The target is thiol reductase thioredoxin from Ruoffia: MTAEENVFLEIVQDFTELSPTEADELLSNEEGTIVFIGRPTCPYCRKFAPKLHKVSTEHKVQVNFVNSEHPDYTDELKDFREKYGVPTVPGILYADGNDVKVRCDSSMTEEEIASFVEAS

The starting binder is a nanobody, numbered sequentially along its chain: QVQLQESGGGLVQSGGSLRLSCAASRNVSDFLTIGWYRQAPGNQRELVASIFRSGRTYYVDSVKGRFTISRDIAENTVYLQMNSLNPEDTAVYYCKGLLKLDGRIGPYWGKGTQVTVSS

The two are predicted to dock like this:
Amino acid sequence: MTAEENVFLEIVQDFTELSPTEADELLSNEEGTIVFIGRPTCPYCRKFAPKLHKVSTEHKVQVNFVNSEHPDYTDELKDFREKYGVPTVPGILYADGNDVKVRCDSSMTEEEIASFVEAS
Amino acid sequence: QVQLQESGGGLVQSGGSLRLSCAASRNVSDFLTIGWYRQAPGNQRELVASIFRSGRTYYVDSVKGRFTISRDIAENTVYLQMNSLNPEDTAVYYCKGLLKLDGRIGPYWGKGTQVTVSS
């Protein structure tokens, strides 16, 4: 467990941690749902999470977090990622009321993230 | 104020049954999900079963066929029927609900009820 991993864990504590099945339920049924999927051991996730956190606090939007390396959810994670098309982490998912949009791109800027989740 | 209160835990012999209750301070049908989690000594908290607003259910593999989650809207309670218990089911069992209030979805946890399965 490194200092960089601890910083990631501190950031995601401000998010709402969900199981993959809880995240699937919310994405399928609650318009405006934002899900970040990632892990502390992924350098790209560690680059993405602070940007997402800043968007969350500045725009006052709730972010839900799914830990892609959670040991108790291996099969559920596989099913979730297959259903929504999440080949890599970090991934951000957004339910716009008709569809669930997915981006797997750690290089997104804060402005791109805000636009993706329809924050103003 | 949102509260979830578990009851029905206790000591039971291997092969026995218990029924846990999760009483909610508001309509159980208002929750997006209500689920049961458990934590054995020295382990992390793990999902056991969930019931969704639609009434659909989900079970982890280790309890499929043995446990049944159900919802009684009139009693404002979610139940976990646990059959064919074995010592590995020994844990504190927690009720968790996801509820949307004022545009935010927050988890609400009960305080837990102890289940002990003796050999």

Nothing here has been tested at the bench, so every structure and every change in binding is a model's prediction.

Is predicted binding to the target diminished in the G103→Y variant? Yes, it is. G103, in the binder's CDR3 loop, only grazes the target's Q62, and with tyrosine there the model cannot place the binder reliably. A bulky ring may be hard to accommodate in this loop. The starting design remains the running best.

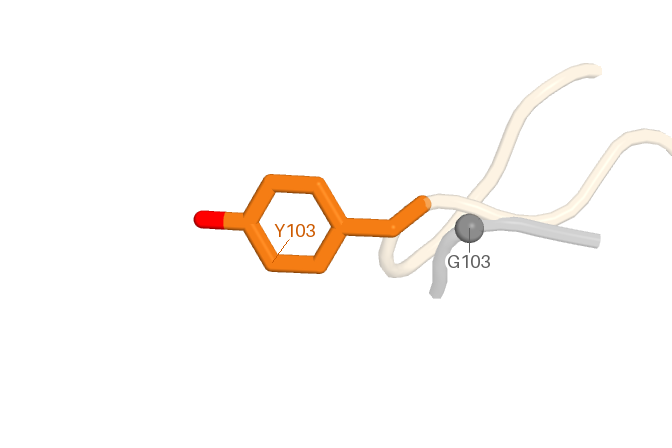
G103→Y, with no target residue near enough to draw; in the close-ups, old side chains are gray, new ones orange and target residues blue. In every panel, a dashed line is a polar contact in that particular model; a bond that most other predictions lack is treated as absent in the text.

Suppose Y58→H and R104→I were present. Would the nanobody be expected to bind more poorly? No, about as well as before. In CDR2, histidine still rests against the target's T21 and E76, though it loses the tyrosine's hydrogen bond to E76. In CDR3, isoleucine skims the target's Q62 just as arginine does. The hydrogen bond seems dispensable here, but neither mutation is kept.

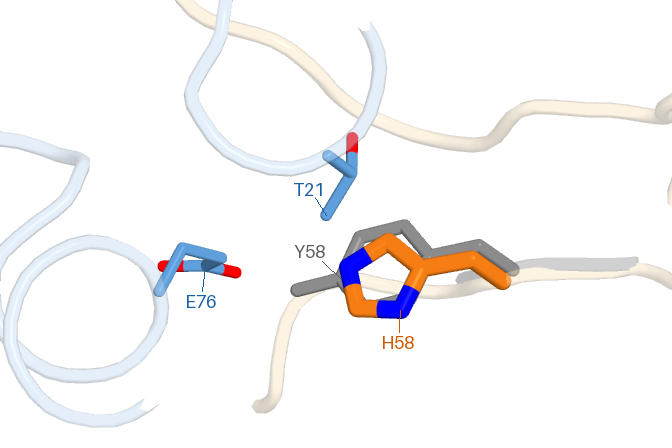
Y58→H beside the target's T21 and E76.

Do T33→S, S54→K and K100→R make this a weaker binder in the model? No, a stronger one. Lysine at CDR2 position 54 reaches the target's N29 with a hydrogen bond, where serine has no lasting contact. R100 in CDR3 preserves the salt bridge to the target's E30, while S33 in CDR1 gives up packing on E25 and just brushes E22.

Nearby, the binder's F52 extends its packing to T21 and E22, and its R56 adds a salt bridge to D24. Extra positive charge plausibly suits this acidic surface, though no single mutation can take the credit. This variant becomes the running best.

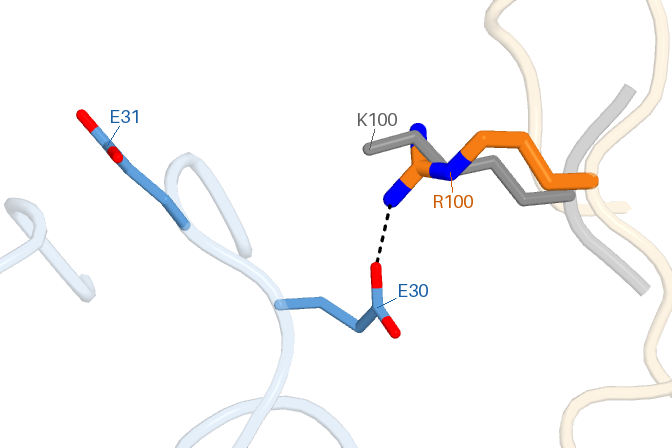
K100→R with the target's E30 and E31.

Are L32→F, L98→I and G103→R likely to hurt the interaction? Yes, the predicted damage is large. In the running best, L32 of CDR1 lies against the target's E30, L98 of CDR3 against L18 and E22, and G103 makes no stable contact. The variant has no dependable pose, so there are no new contacts to explain the drop, and it is set aside.

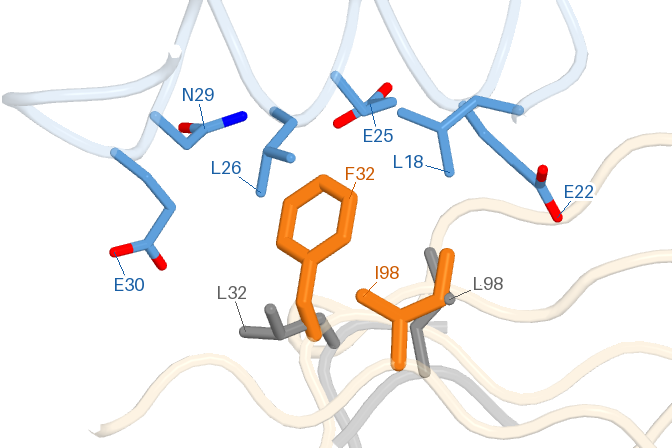
L32→F and L98→I near the target's L18, E22, E25, L26, N29 and E30.

Is modelled binding diminished with just L32→F and L98→I? Yes, though less severely. Phenylalanine keeps the contact with the target's E30 and adds L26, but isoleucine, which branches closer to the backbone than leucine, holds L18 and lets go of E22. Elsewhere, the binder's K96 gains a hydrogen bond to the backbone of E17, and its R56 loses the salt bridge to D24. The losses apparently outweigh the gains in this setting, and the pair is not adopted.

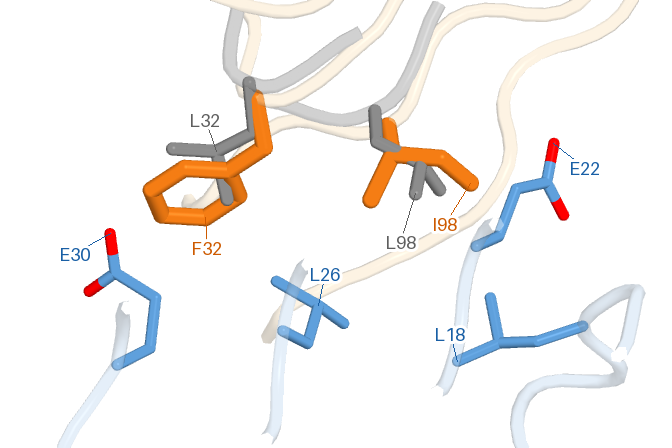
L98→I and L32→F with the target's L18, E22, L26 and E30.

Suppose the mutations were L32→Y and K54→R. Would the model see a poorer binder? Yes, it would. Tyrosine covers the target's L26 and E30, much as phenylalanine does. Arginine keeps the positive charge at 54 but loses lysine's hydrogen bond, hardly reaching the target's N29. That lost bond is a plausible cause, although the tyrosine could also contribute. The running best stands.

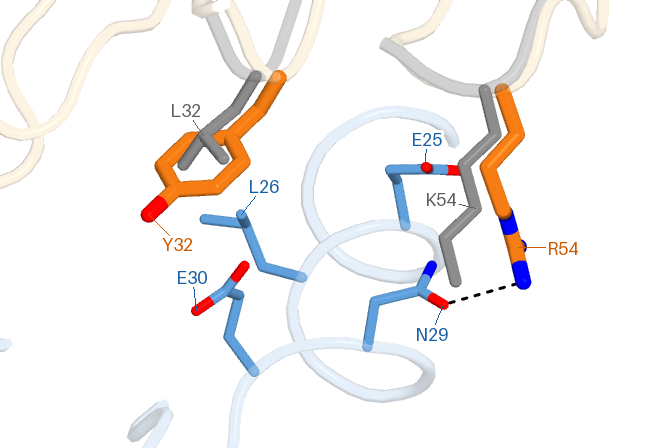
L32→Y and K54→R beside the target's E25, L26, N29 and E30.

Does G103→R on its own weaken predicted binding? No, it is essentially unchanged. Where glycine has no stable partner, arginine makes a glancing contact with the target's Q62, and the binder's I105 picks up a backbone hydrogen bond to T16. Position 103 can evidently take a long, flexible side chain, but the charge forms no salt bridge here, and the mutation is not kept.

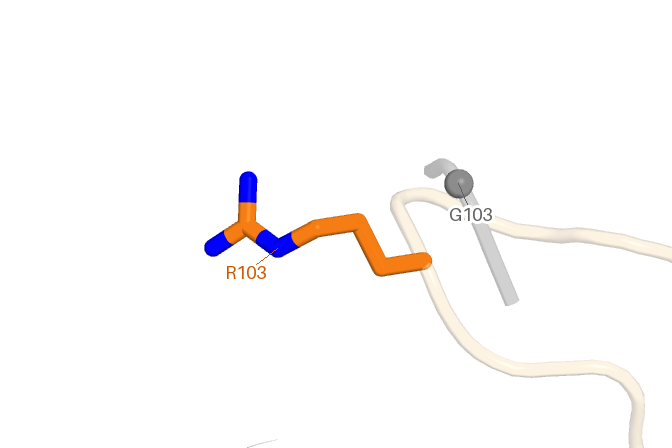
G103→R, with no target residue close enough to be shown.

Should we expect K54→N, R100→K and I105→V to hurt the interaction? Yes, they likely do. Lysine at 100 still pairs with the target's E30, and valine at CDR3 position 105 retains both the packing on L26 and the backbone hydrogen bond to Q62. The shorter, neutral asparagine loses hold of N29, however, and the binder's R56 parts from D24. This again suggests that lysine is useful at 54, without isolating it. The variant is dropped.

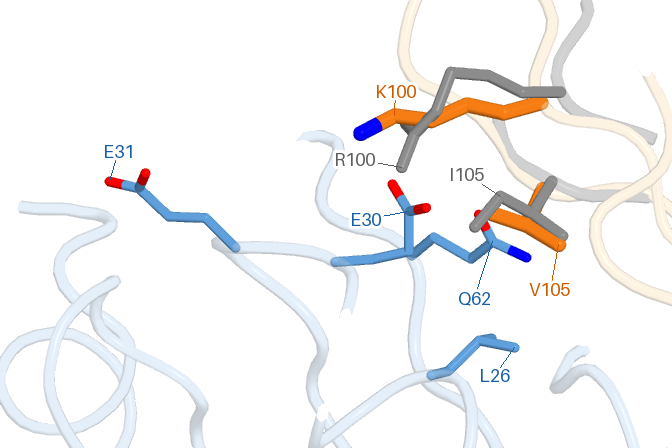
I105→V and R100→K with the target's L26, E30, E31 and Q62.

Is computed binding diminished in the variant carrying R56→S, K96→R and I105→V? Yes, it falls. Serine at CDR2 position 56 has neither the reach nor the charge to replace arginine's salt bridges to the target's D24 and E25. This time V105 also loses L26 and only skirts Q62. R96 in CDR3 keeps the salt bridge to E22 and adds a hydrogen bond to the E17 backbone, and the binder's D61 no longer sits close to the like-charged D75. These gains seem too small to compensate, so nothing is carried forward.

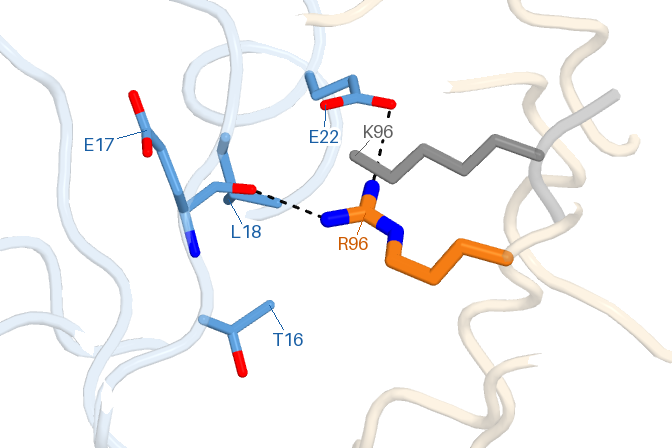
K96→R among the target's T16, E17, L18 and E22.

Suppose L32→K, F52→S and Y58→K were present. Would this be a poorer binder by prediction? Yes, far poorer, and the model finds no convincing pose. The mutations remove the leucine on the target's E30, the CDR2 ring lying across T21, E22 and E25, and the ring on T21 and E76. Even on an acidic surface, added lysines probably cannot make up for so much lost packing. The running best is unchanged.

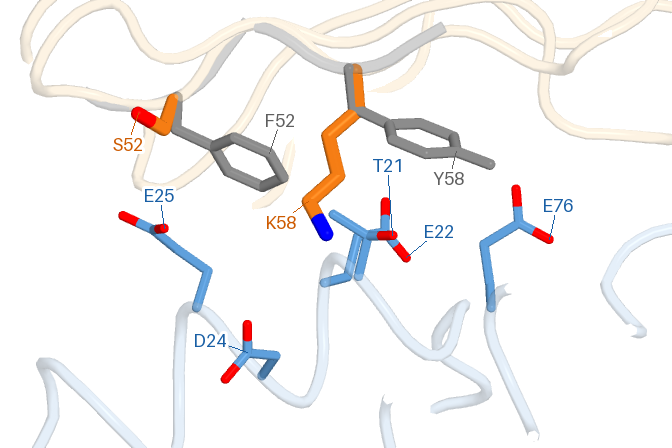
Y58→K and F52→S, laid onto the earlier design's pose, with the target's T21, E22, D24, E25 and E76.

Do L98→I, G106→T and P107→V make the nanobody a weaker binder in the model? No, a stronger one. The contacts do not explain why: I98 keeps the target's E22 but loses L18, position 106 stays out of steady contact, and V107 touches T16 more lightly than proline does. Replacing a glycine and a proline may change the shapes CDR3 prefers, but that is an inference. All three mutations enter the running best.

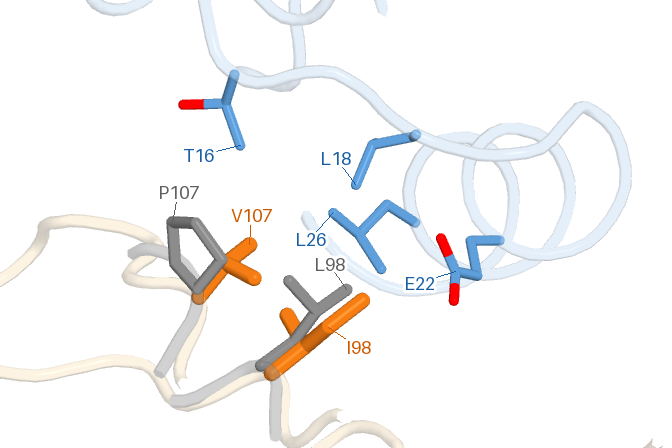
L98→I and P107→V near the target's T16, L18, E22 and L26.

Are L32→F and G103→R likely to hurt the interaction now? No, they are predicted to help. Leucine at 32 packs only on the target's E30, whereas phenylalanine spreads across E25, L26 and E30. R103 lies against E31 and forms a salt bridge with it, a partner glycine lacks. The binder's K54, R56 and I105 add packing on N29, E25 and T16 respectively, while its E46 comes off D72. This is the new running best.

F32, I98 and R103 are the very trio that fared so badly earlier. The only sequence difference is T106 and V107, which suggests that this end of CDR3 determines whether the combination can settle onto the target.

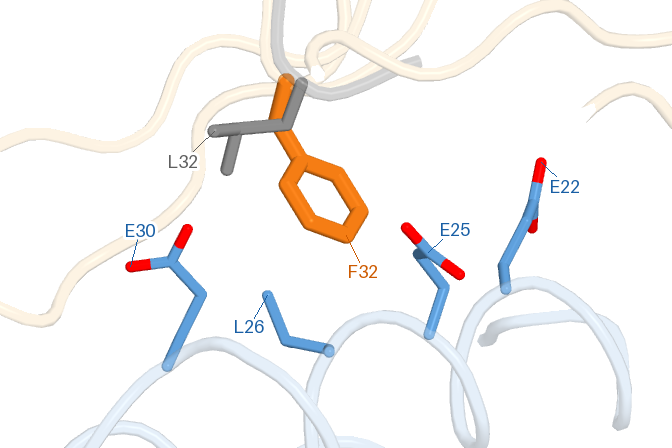
L32→F with the target's E22, E25, L26 and E30.

Is predicted binding diminished by R56→Y, Y58→T and R104→H? Yes, sharply. Tyrosine at 56 holds neither of the target's acidic D24 and E25, and the small T58 keeps T21 but loses E76 entirely. H104 still packs on Q62 but lacks the hydrogen bond that R104 now makes to the K60 backbone. The binder's K54 also packs less on N29. As with serine, removing the charge at 56 accompanies a decline, though the blame may be shared. The variant is discarded.

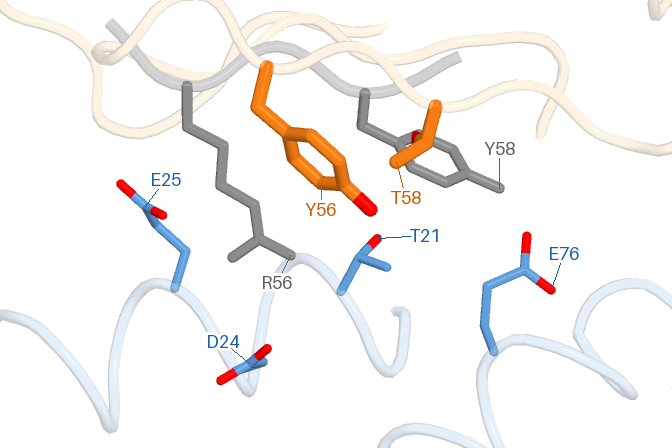
R56→Y and Y58→T beside the target's T21, D24, E25 and E76.

Suppose F32→I, Y58→R and R100→F were introduced. Would the expected result be a poorer binder? Yes, much poorer, with no trustworthy pose. The rings covering the target's E25, L26 and E30 and its T21 and E76 are both gone. Phenylalanine at 100 also cannot supply arginine's salt bridge to E30 or its hydrogen bond to the E31 backbone. Any of these losses could matter, and the running best stays.

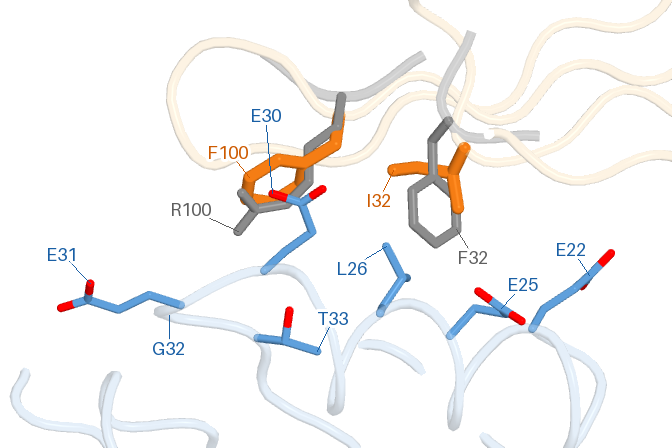
F32→I and R100→F near the target's E22, E25, L26, E30, E31, G32 and T33.

Does T57→I weaken modelled binding? No, it strengthens it. Neither side chain at this CDR2 position has a lasting contact with the target, so the effect looks indirect. The new contacts come from the binder's framework: Q44 packs on the target's H70, E46 returns to D72, and L47 makes a backbone hydrogen bond to Y73. Isoleucine favors extended backbone and might steady the stretch between R56 and Y58. It joins the running best.

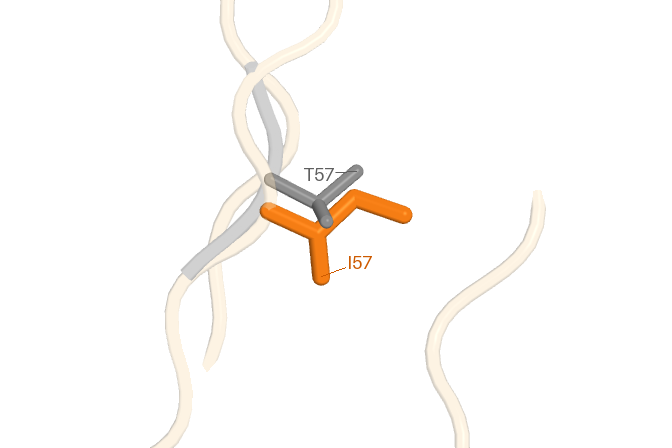
T57→I, with no target residue within drawing range.

Are R104→V and I105→H likely to harm the interaction? Yes, the model says so. Valine loses the hydrogen bond to the target's K60 backbone and scarcely meets Q62. Histidine keeps L26 and the backbone bond to Q62, and adds hydrogen bonds to Q62 and N64, but gives up isoleucine's packing on T16 and L18. The binder's R103 also loses E31. The new polar contacts apparently do not repay those losses, and neither mutation is kept.

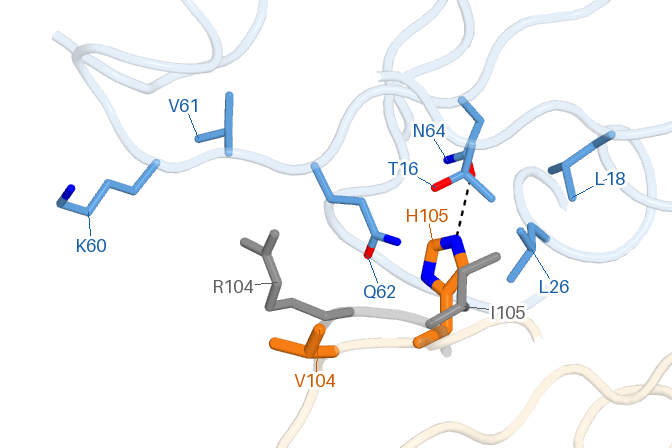
I105→H and R104→V with the target's T16, L18, L26, K60, V61, Q62 and N64.

The best design overall is the T57→I variant, which also carries L32→F, T33→S, S54→K, L98→I, K100→R, G103→R, G106→T and P107→V. It has a confidently modelled interface and is predicted to bind far better than the start: QVQLQESGGGLVQSGGSLRLSCAASRNVSDFFSIGWYRQAPGNQRELVASIFRKGRIYYVDSVKGRFTISRDIAENTVYLQMNSLNPEDTAVYYCKGILRLDRRITVYWGKGTQVTVSS

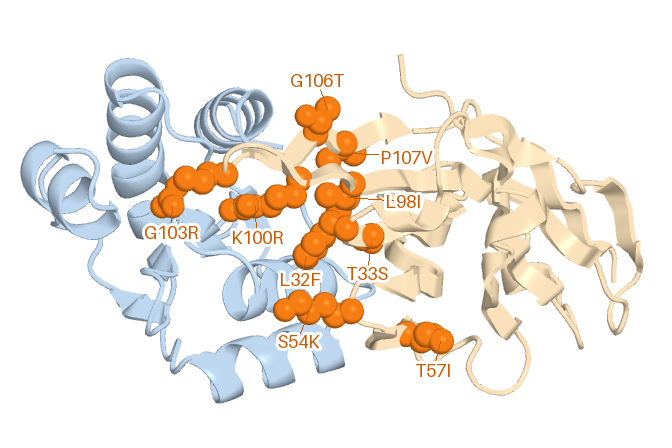
The final complex, with the target pale blue, the binder pale orange and the side chains that differ from the start as orange spheres.

For this target, the predictions favor long, positive side chains aimed at its acidic helix and the following loop. The binder's K96 pairs with E22, R56 with D24 and E25, R53 and R100 with E30, and R103 with E31, while K54 hydrogen-bonds to N29. Among these charges, the favored design places rings: F32 over the target's E25, L26 and E30, F52 over T21, E22 and E25, and Y58 over T21 and E76, where histidine also seems tolerated. The binder's I105 supplies a hydrophobic side chain for T16, L18 and L26, and its framework Y37 and L47 support the interface at E22 and Y73.

The predictions argue against neutralizing position 56, replacing lysine at 54, trading the rings at 52 and 58 for small or charged residues, or making 105 smaller or polar, although these changes all come bundled with others. Tyrosine at 103 is disfavored on its own in the starting design. Finally, the predictions favor I57, T106 and V107 despite their having little or no target contact, so a mutation that fails in one setting deserves another look once the surrounding loop has changed.